The target is an acyl-CoA thioesterase from Micrococcaceae, a type of enzyme that hydrolyses acyl-CoA thioesters.

Target sequence: MTTGSPFLDDDGRLAVDVYVPLRWKDMDAYGHINNIQVVQLMEEARVAAFGVPVGSGSDAEADLAPLDLTVGAGEGVRVFVSEHRVKYRAQMKYRAKPVRVRVSIDQAKGASVHVGYKMHDGVDDALLVTATSVMVYVDAETGRPMRLTDKQRKALTGGQ

The site comprises the target's strand from F80 to Y88, the loop residue R89, and the helical residues I36 and V39. The starting design, a 64-residue minibinder, has no reliably predicted binding position.

Starting sequence: QKYYDLDNFDFDKVTSSFLPKYKEKYMILRQFIHNDYLYVNLRFKDEKGKYPKEITSLVFDLNQ

The predicted pose of the binder on its target:
């Protein structure tokens, strides 16, 4: 799995391209990747873009991620995915080449960040999937949402 | 944290607890659970008042 350098996309959002390998065992009977596998590809891309979640017990690889969701967060803050919204633009076919997943920070407000995804076919670069994840910052002890500071929002959104 | 009985899961009740935040009109096509995620496949009504062929999945973590 290959992860590109961060950049600002056409909408001024912090983004990174992640190239996620497809596994032919994930195909349905017609040679297509199903909806459950798309959500798994989103997770793989998210880990590559932002690193291993805080509190996973491993910090050996944490500093290699191109984007930082934990900027300005204290040690007592956990970030988790509360929901996904996935739009299937075209069926994802198995390819020996990886799918290109563009991961972006679309907005930050309240106690949450909206992470965007665009998945492009590795052969013809067709747009296959657009998606978002809502990630919520919580106090690890109480589980209550923790509002992002203005400083955190600016860092997450590239200065907005 | 909510407890869900996966053998007797009431999709209508649980889905109705997640969907009120979506203001768009929608048509639910399929609901299922996989690895403690609730998948709701649906179509949102577009700006022209039509349901496009493209399917949207809303995916909710049942452990949160």
């Amino acid at each position: 799995m290959t992860t590109g350098s961060p950049f600002l996309d056409d909408d001024g959002r912090l983004a990174v391209d992640v190239y996620v390998p497809l596994r032919w065992k994930d195909m349905d009977a017609y040679g297509h990747i199903n909806n459950i596998q798309v959500v798994q590809l989103m997770e793989e891309a998210r880990v590559a873009a932002f690193g291993v979640p805080v509190g996973s017990g491993s910090d050996a690889e944490a500093d290699l991620a191109p984007l930082d969701l934990t900027v300005g967060a204290g040690e007592g803050v956990r970030v988790f995915v509360s929901e996904h919204r996935v739009k299937y633009r075209a069926q994802m076919k198995y390819r020996a080449k990886p799918v290109r997943v563009r991961v972006s920070i679309d907005q930050a407000k309240g106690a949450s960040v909206h992470v965007g995804y665009k998945m492009h076919d590795g052969v013809d670069d067709a747009l296959l999937v657009t998606a978002t994840s809502v990630m919520v910052y919580v106090d690890a002890e109480t589980g209550r949402p923790m509002r992002l500071t203005d400083k955190q929002r600016k860092a997450l959104t590239g200065g907005q | 944290q909510k407890y869900y009985d996966l053998d007797n899961f009431d999709f209508d009740k649980v889905t109705s607890s997640f969907l009120p935040k979506y203001k768009e009109k929608y048509m639910i096509l399929r609901q299922f659970i996989h690895n403690d995620y609730l998948y709701v496949n649906l179509r949102f009504k577009d700006e022209k008042g039509k349901y496009p062929k493209e399917i949207t999945s809303l995916v909710f973590d049942l452990n949160q």

Every structure and binding effect here is computed, not measured. Swaps are always in the binder, and each mutant is made from and compared with the reference, the best design so far.

## Mutant 1

Problem: F60 lies on the binder's third strand, with no dependable target contact. Is F60W predicted to strengthen or weaken binding?

Solution: It is predicted to strengthen it greatly. W60 rests against target E83, and its larger ring probably supplies enough surface to settle the binder. This mutant becomes the reference.

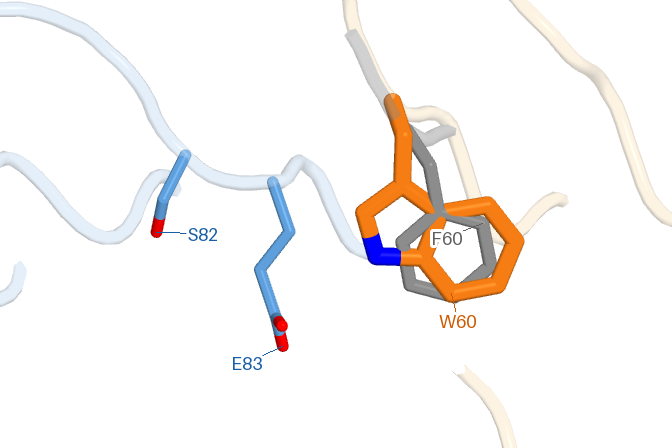
F60W near target S82 and E83, with the old side chain gray, the new one orange and target residues blue. Only one of the repeated predictions is pictured each time, with dashes for its possible hydrogen bonds; some don't hold up in repeat predictions, and the text doesn't count them.

## Mutant 2

Problem: H34, on the binder's first strand, touches target I36. V59, on the third, touches target V39 and H84 and forms a backbone hydrogen bond with H84. Is H34F/V59D a predicted upgrade?

Solution: No, a large downgrade, with no reliable placement. Aspartate suits strands poorly and puts charge beside nonpolar V39, though H34F may also contribute.

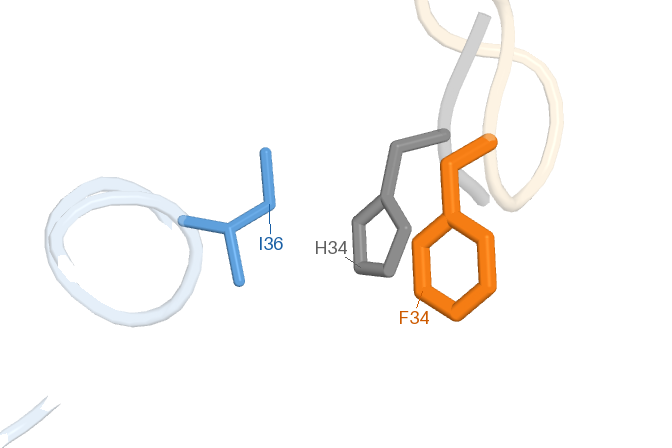
H34F beside target I36, overlaid on the reference.

## Mutant 3

Problem: On the binder's third strand, S57 pairs with the backbone of target V86, and both touches and hydrogen-bonds to Y88. L58 lies against target R85. Is predicted binding lost with S57T/L58I?

Solution: Yes, it declines sharply, and the model cannot place the binder with confidence. Both swaps add a branch near the backbone, and either might crowd the paired strands.

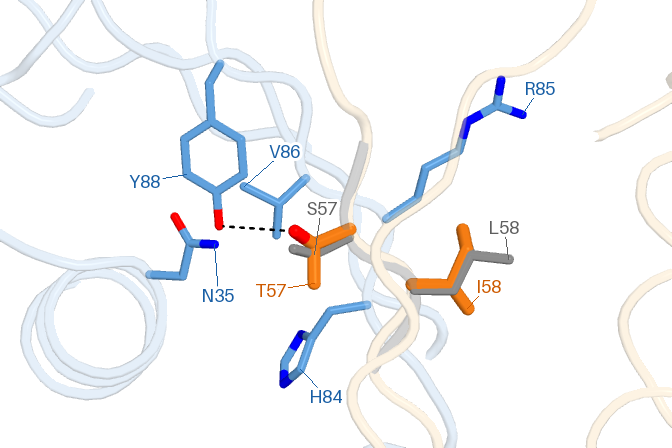
S57T/L58I with target H84, R85, V86 and Y88.

## Mutant 4

Problem: Binder loop residue E24 forms a salt bridge with target R85, while V59 meets target V39 and H84. Is E24D/V59T predicted to strengthen or weaken binding?

Solution: It is predicted to weaken it. The binder sits differently, and neither new residue keeps a stable contact. Aspartate may be too short for the bridge, or threonine too polar for valine's place.

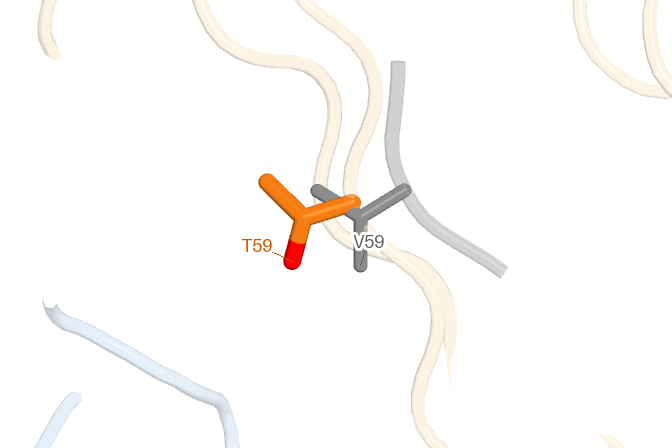
V59T in overlaid binders, with no target residue near enough to draw.

## Mutant 5

Problem: Binder H34 and V59 face target I36 and V39, respectively. Is H34L/V59S an upgrade in the model?

Solution: No, a steep downgrade, leaving the binding position uncertain. Every polar replacement for V59 so far has fared poorly, suggesting a need for nonpolar packing, although each comes with another swap.

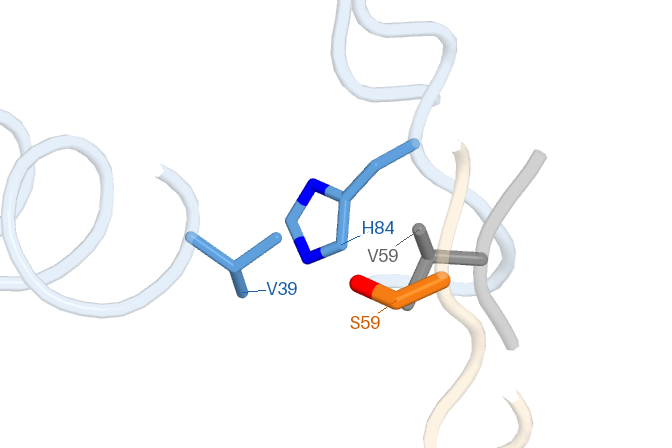
V59S near target V39 and H84, overlaid on the reference.

## Mutant 6

Problem: Y39, on the binder's second strand, covers target I36 and V39. Is predicted binding lost with Y39L?

Solution: Yes, it falls heavily, and no convincing complex emerges. This lone swap suggests that being hydrophobic is not enough: leucine probably lacks the reach and flat face to cover both residues.

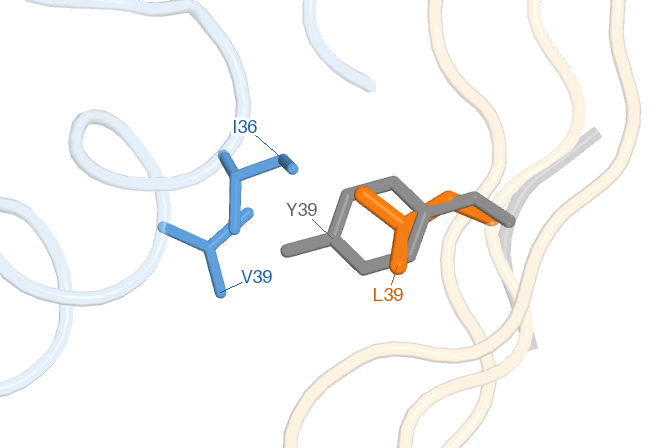
Y39L beside target I36 and V39.

## Mutant 7

Problem: Binder loop residue I55 forms a backbone hydrogen bond with target Y88, and S57 engages target V86 and Y88. Is I55V/S57I predicted to strengthen or weaken binding?

Solution: It is predicted to weaken it greatly, with no dependable placement. Isoleucine adds bulk at 57 and removes the hydroxyl, plausibly disturbing the fit against Y88. The share due to I55V is unknown.

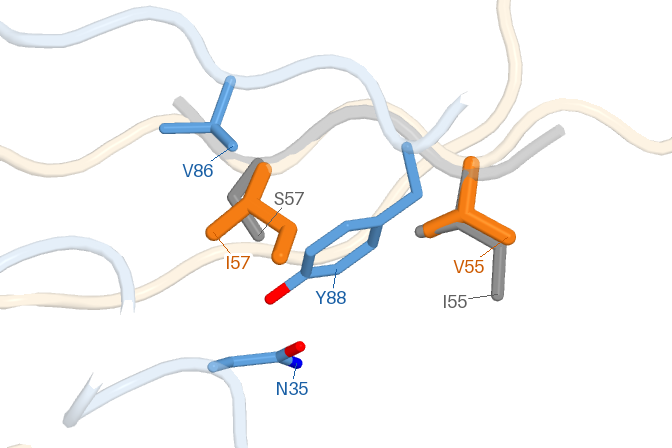
I55V/S57I near target N35, V86 and Y88.

## Mutant 8

Problem: Binder loop residue P52 has no lasting target contact, while V59 touches target V39 and H84. Is P52E/V59I a predicted upgrade?

Solution: Yes, a large upgrade. E52 forms a salt bridge with target K87, while I59 keeps the packing and backbone bond with H84 but loses V39. The new charge pair is a plausible cause, though it is not tested alone. Both swaps enter the reference.

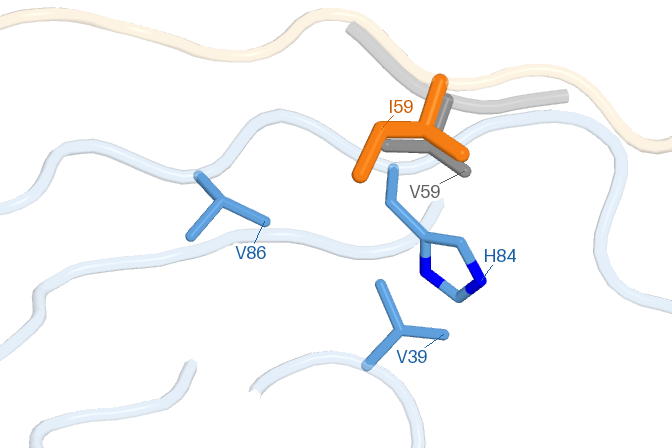
V59I with target V39, H84 and V86.

## Mutant 9

Problem: Binder H34 touches target I36, and I59 pairs with target H84. Is predicted binding lost with H34Y/I59V?

Solution: No, it is roughly preserved. Y34 still meets I36, and V59 keeps H84 and regains target V39, which binder Y37 stops touching. Valine and isoleucine both seem acceptable, hinting that E52 matters more to the previous gain. The reference stays.

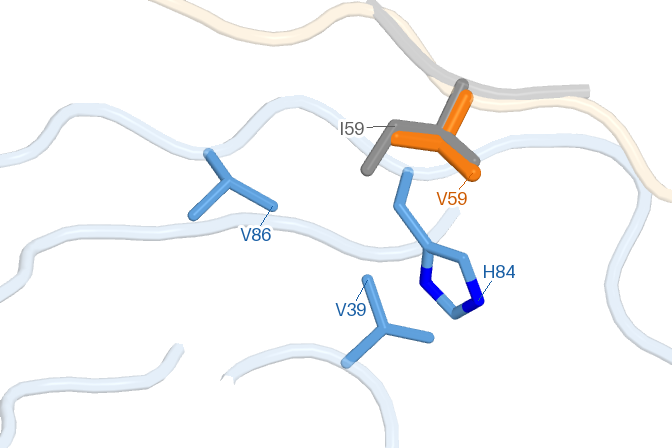
I59V with target V39, H84 and V86.

## Mutant 10

Problem: In the binder's loops, Y22 hydrogen-bonds to target E83, and I55 has packing and a backbone bond with target Y88. Is Y22F/I55F predicted to strengthen or weaken binding?

Solution: It is predicted to weaken it. F55 keeps the Y88 contacts, but F22 only grazes target R85. Binder K21 and E24 lose their salt bridges to E83 and R85, and F44 leaves R85, although E54 gains a bridge to K87. The missing tyrosine hydroxyl may loosen this network.

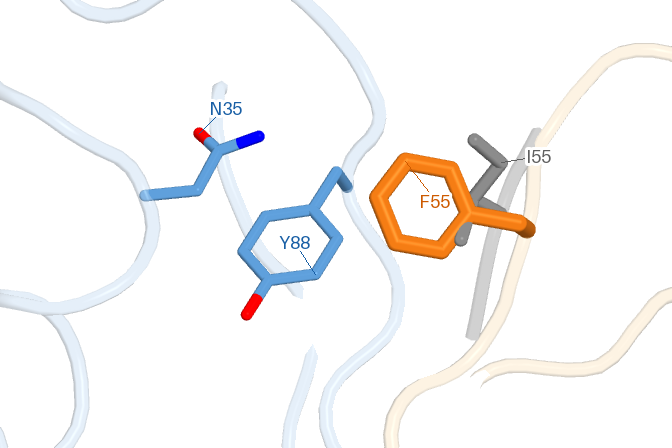
I55F near target N35 and Y88.

## Mutant 11

Problem: On the binder's third strand, T56 brushes target R85, V86 and K87, while S57 bonds to V86 and Y88. Is T56Y/S57F an upgrade in the model?

Solution: No, a major downgrade, without a trustworthy binding position. The large rings may keep the backbones from approaching closely enough to pair.

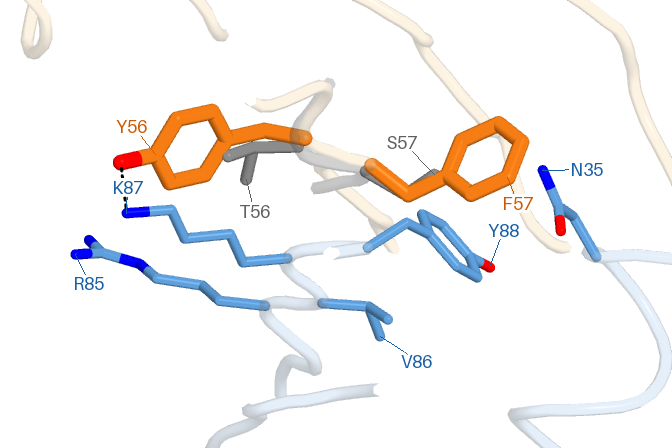
T56Y/S57F with target R85, V86, K87 and Y88.

## Mutant 12

Problem: P20, in the binder's first helix, makes no regular target contact, and L58 touches target R85. Is predicted binding lost with P20E/L58I?

Solution: No, it is gained. I58 reaches target E83 as well as R85, while E20 has no stable contact. Isoleucine's preference for strands may help, as may an indirect effect of replacing proline. Both swaps enter the reference. L58I is evidently tolerable here, which casts suspicion on S57T in mutant 3.

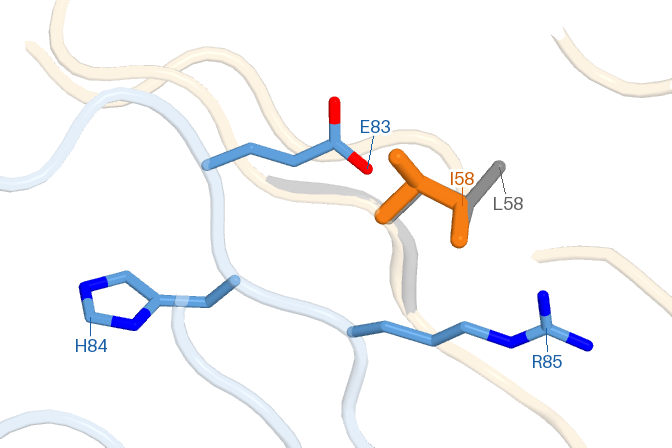
L58I with target E83, H84 and R85.

## Mutant 13

Problem: Binder S57 engages target V86 and Y88, and I58 spans target E83 and R85. Is S57T/I58L predicted to strengthen or weaken binding?

Solution: It is predicted to weaken it greatly. T57 keeps serine's contacts, L58 touches only R85, and I59 gains target V39. Binder Y22, E24 and F44 all lose R85. Since earlier references accept L58, threonine is the likelier cause, though its own contacts do not explain the drop.

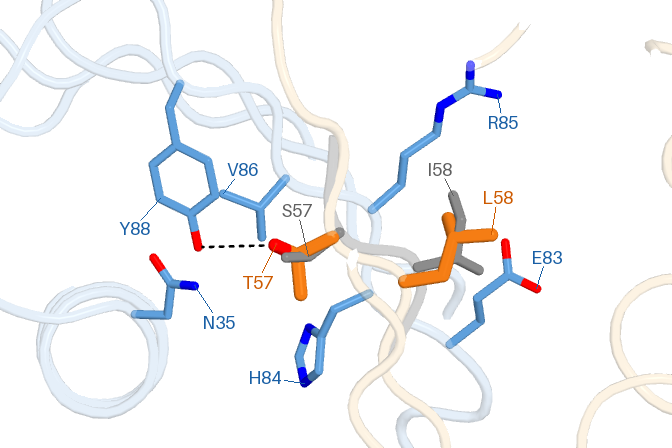
S57T/I58L with target E83, R85, V86 and Y88.

## Mutant 14

Problem: Binder loop residue K21 forms a salt bridge with target E83. Y22 hydrogen-bonds to E83 and lies against both it and R85. Is K21F/Y22F a predicted upgrade?

Solution: No, a severe downgrade. The binder shifts, and neither phenylalanine holds a contact. Binder E24 loses its bridge to R85, and E54 leaves target Y88. Removing both the charge and the hydroxyl probably releases the loop from E83.

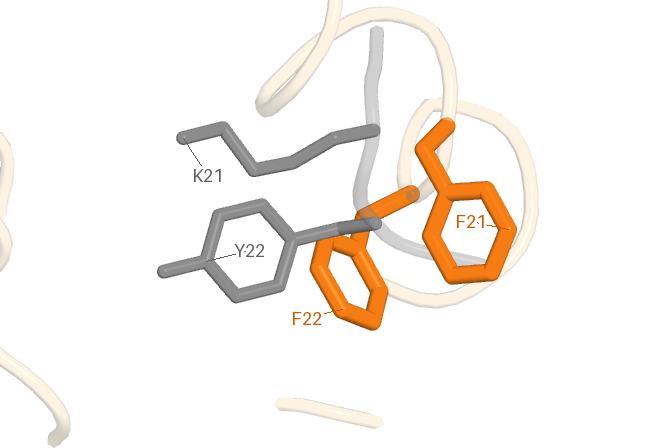
K21F/Y22F in overlaid binders, with no target residue near enough to draw.

## Mutant 15

Problem: Binder T56 lightly touches target R85 through K87, and I59 pairs with target H84. Is predicted binding lost with T56M/I59M?

Solution: Yes, it drops steeply, and the placement becomes unreliable. Replacing branched, strand-favoring residues with flexible methionines may destabilize the pairing strand.

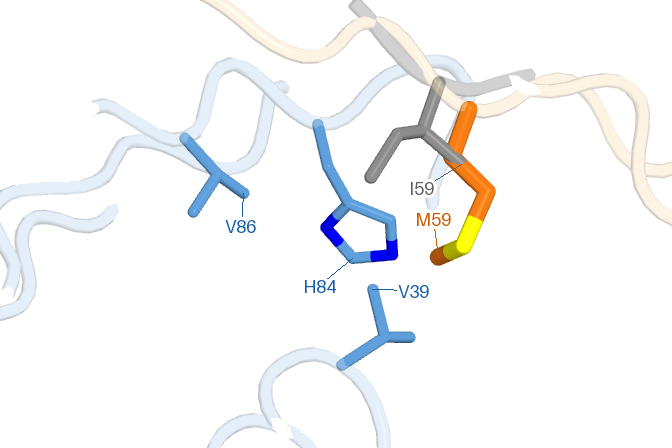
I59M near target V39, H84 and V86, overlaid on the reference.

## Mutant 16

Problem: F44, on the binder's second strand, rests against target R85, and T56 skims the same area. Is F44Q/T56D predicted to strengthen or weaken binding?

Solution: It is predicted to weaken it greatly, leaving no credible docked position. Despite the positive charges nearby, aspartate may disrupt the strand, while glutamine removes an aromatic face from R85. Their effects cannot be separated.

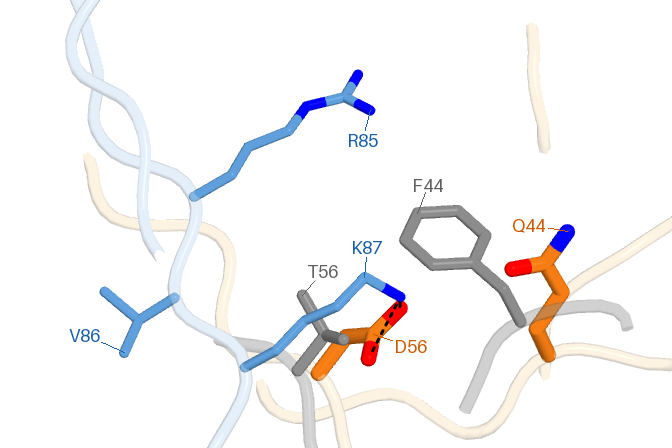
F44Q/T56D with target R85, V86 and K87.

## The best design

The best design is mutant 12, carrying P20E/P52E/L58I/V59I/F60W. It has a confidently modelled interface and far better predicted binding than the start.

Final sequence: QKYYDLDNFDFDKVTSSFLEKYKEKYMILRQFIHNDYLYVNLRFKDEKGKYEKEITSIIWDLNQ

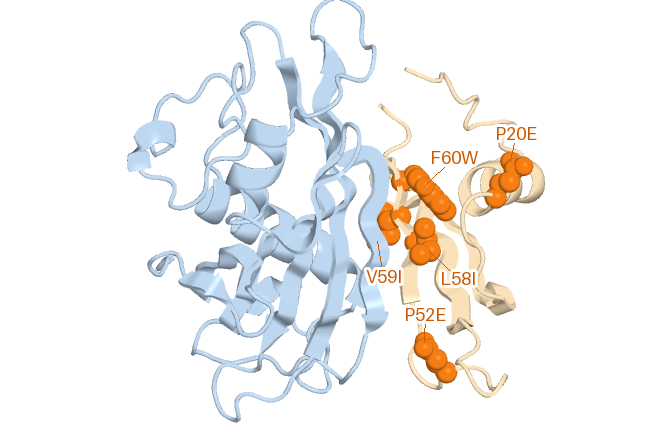
The final complex, with the target pale blue, the binder pale orange and side chains that differ from the start as orange spheres.

## What the target wants

The predictions favor a binder that pairs with the target's strand, with backbone bonds from binder I55, S57 and I59 to target Y88, V86 and H84. They favor small serine at 57, threonine at 56, and valine or isoleucine at 59. Isoleucine fits 58, and tryptophan at 60 both covers and hydrogen-bonds to target E83.

Charges are best matched: binder K21 to target E83, E24 to R85 and E52 to K87. Binder Y22 offers E83 a hydroxyl, and F44 gives R85 an aromatic face. Binder F32, H34, Y37 and especially Y39 cover the target's nonpolar I36 and V39 with rings.

The predictions argue against leucine at binder position 39. More tentatively, because those swaps come in pairs, they discourage enlarging S57, replacing T56, putting polar residues or methionine at 59, and removing the polar groups that hold target E83.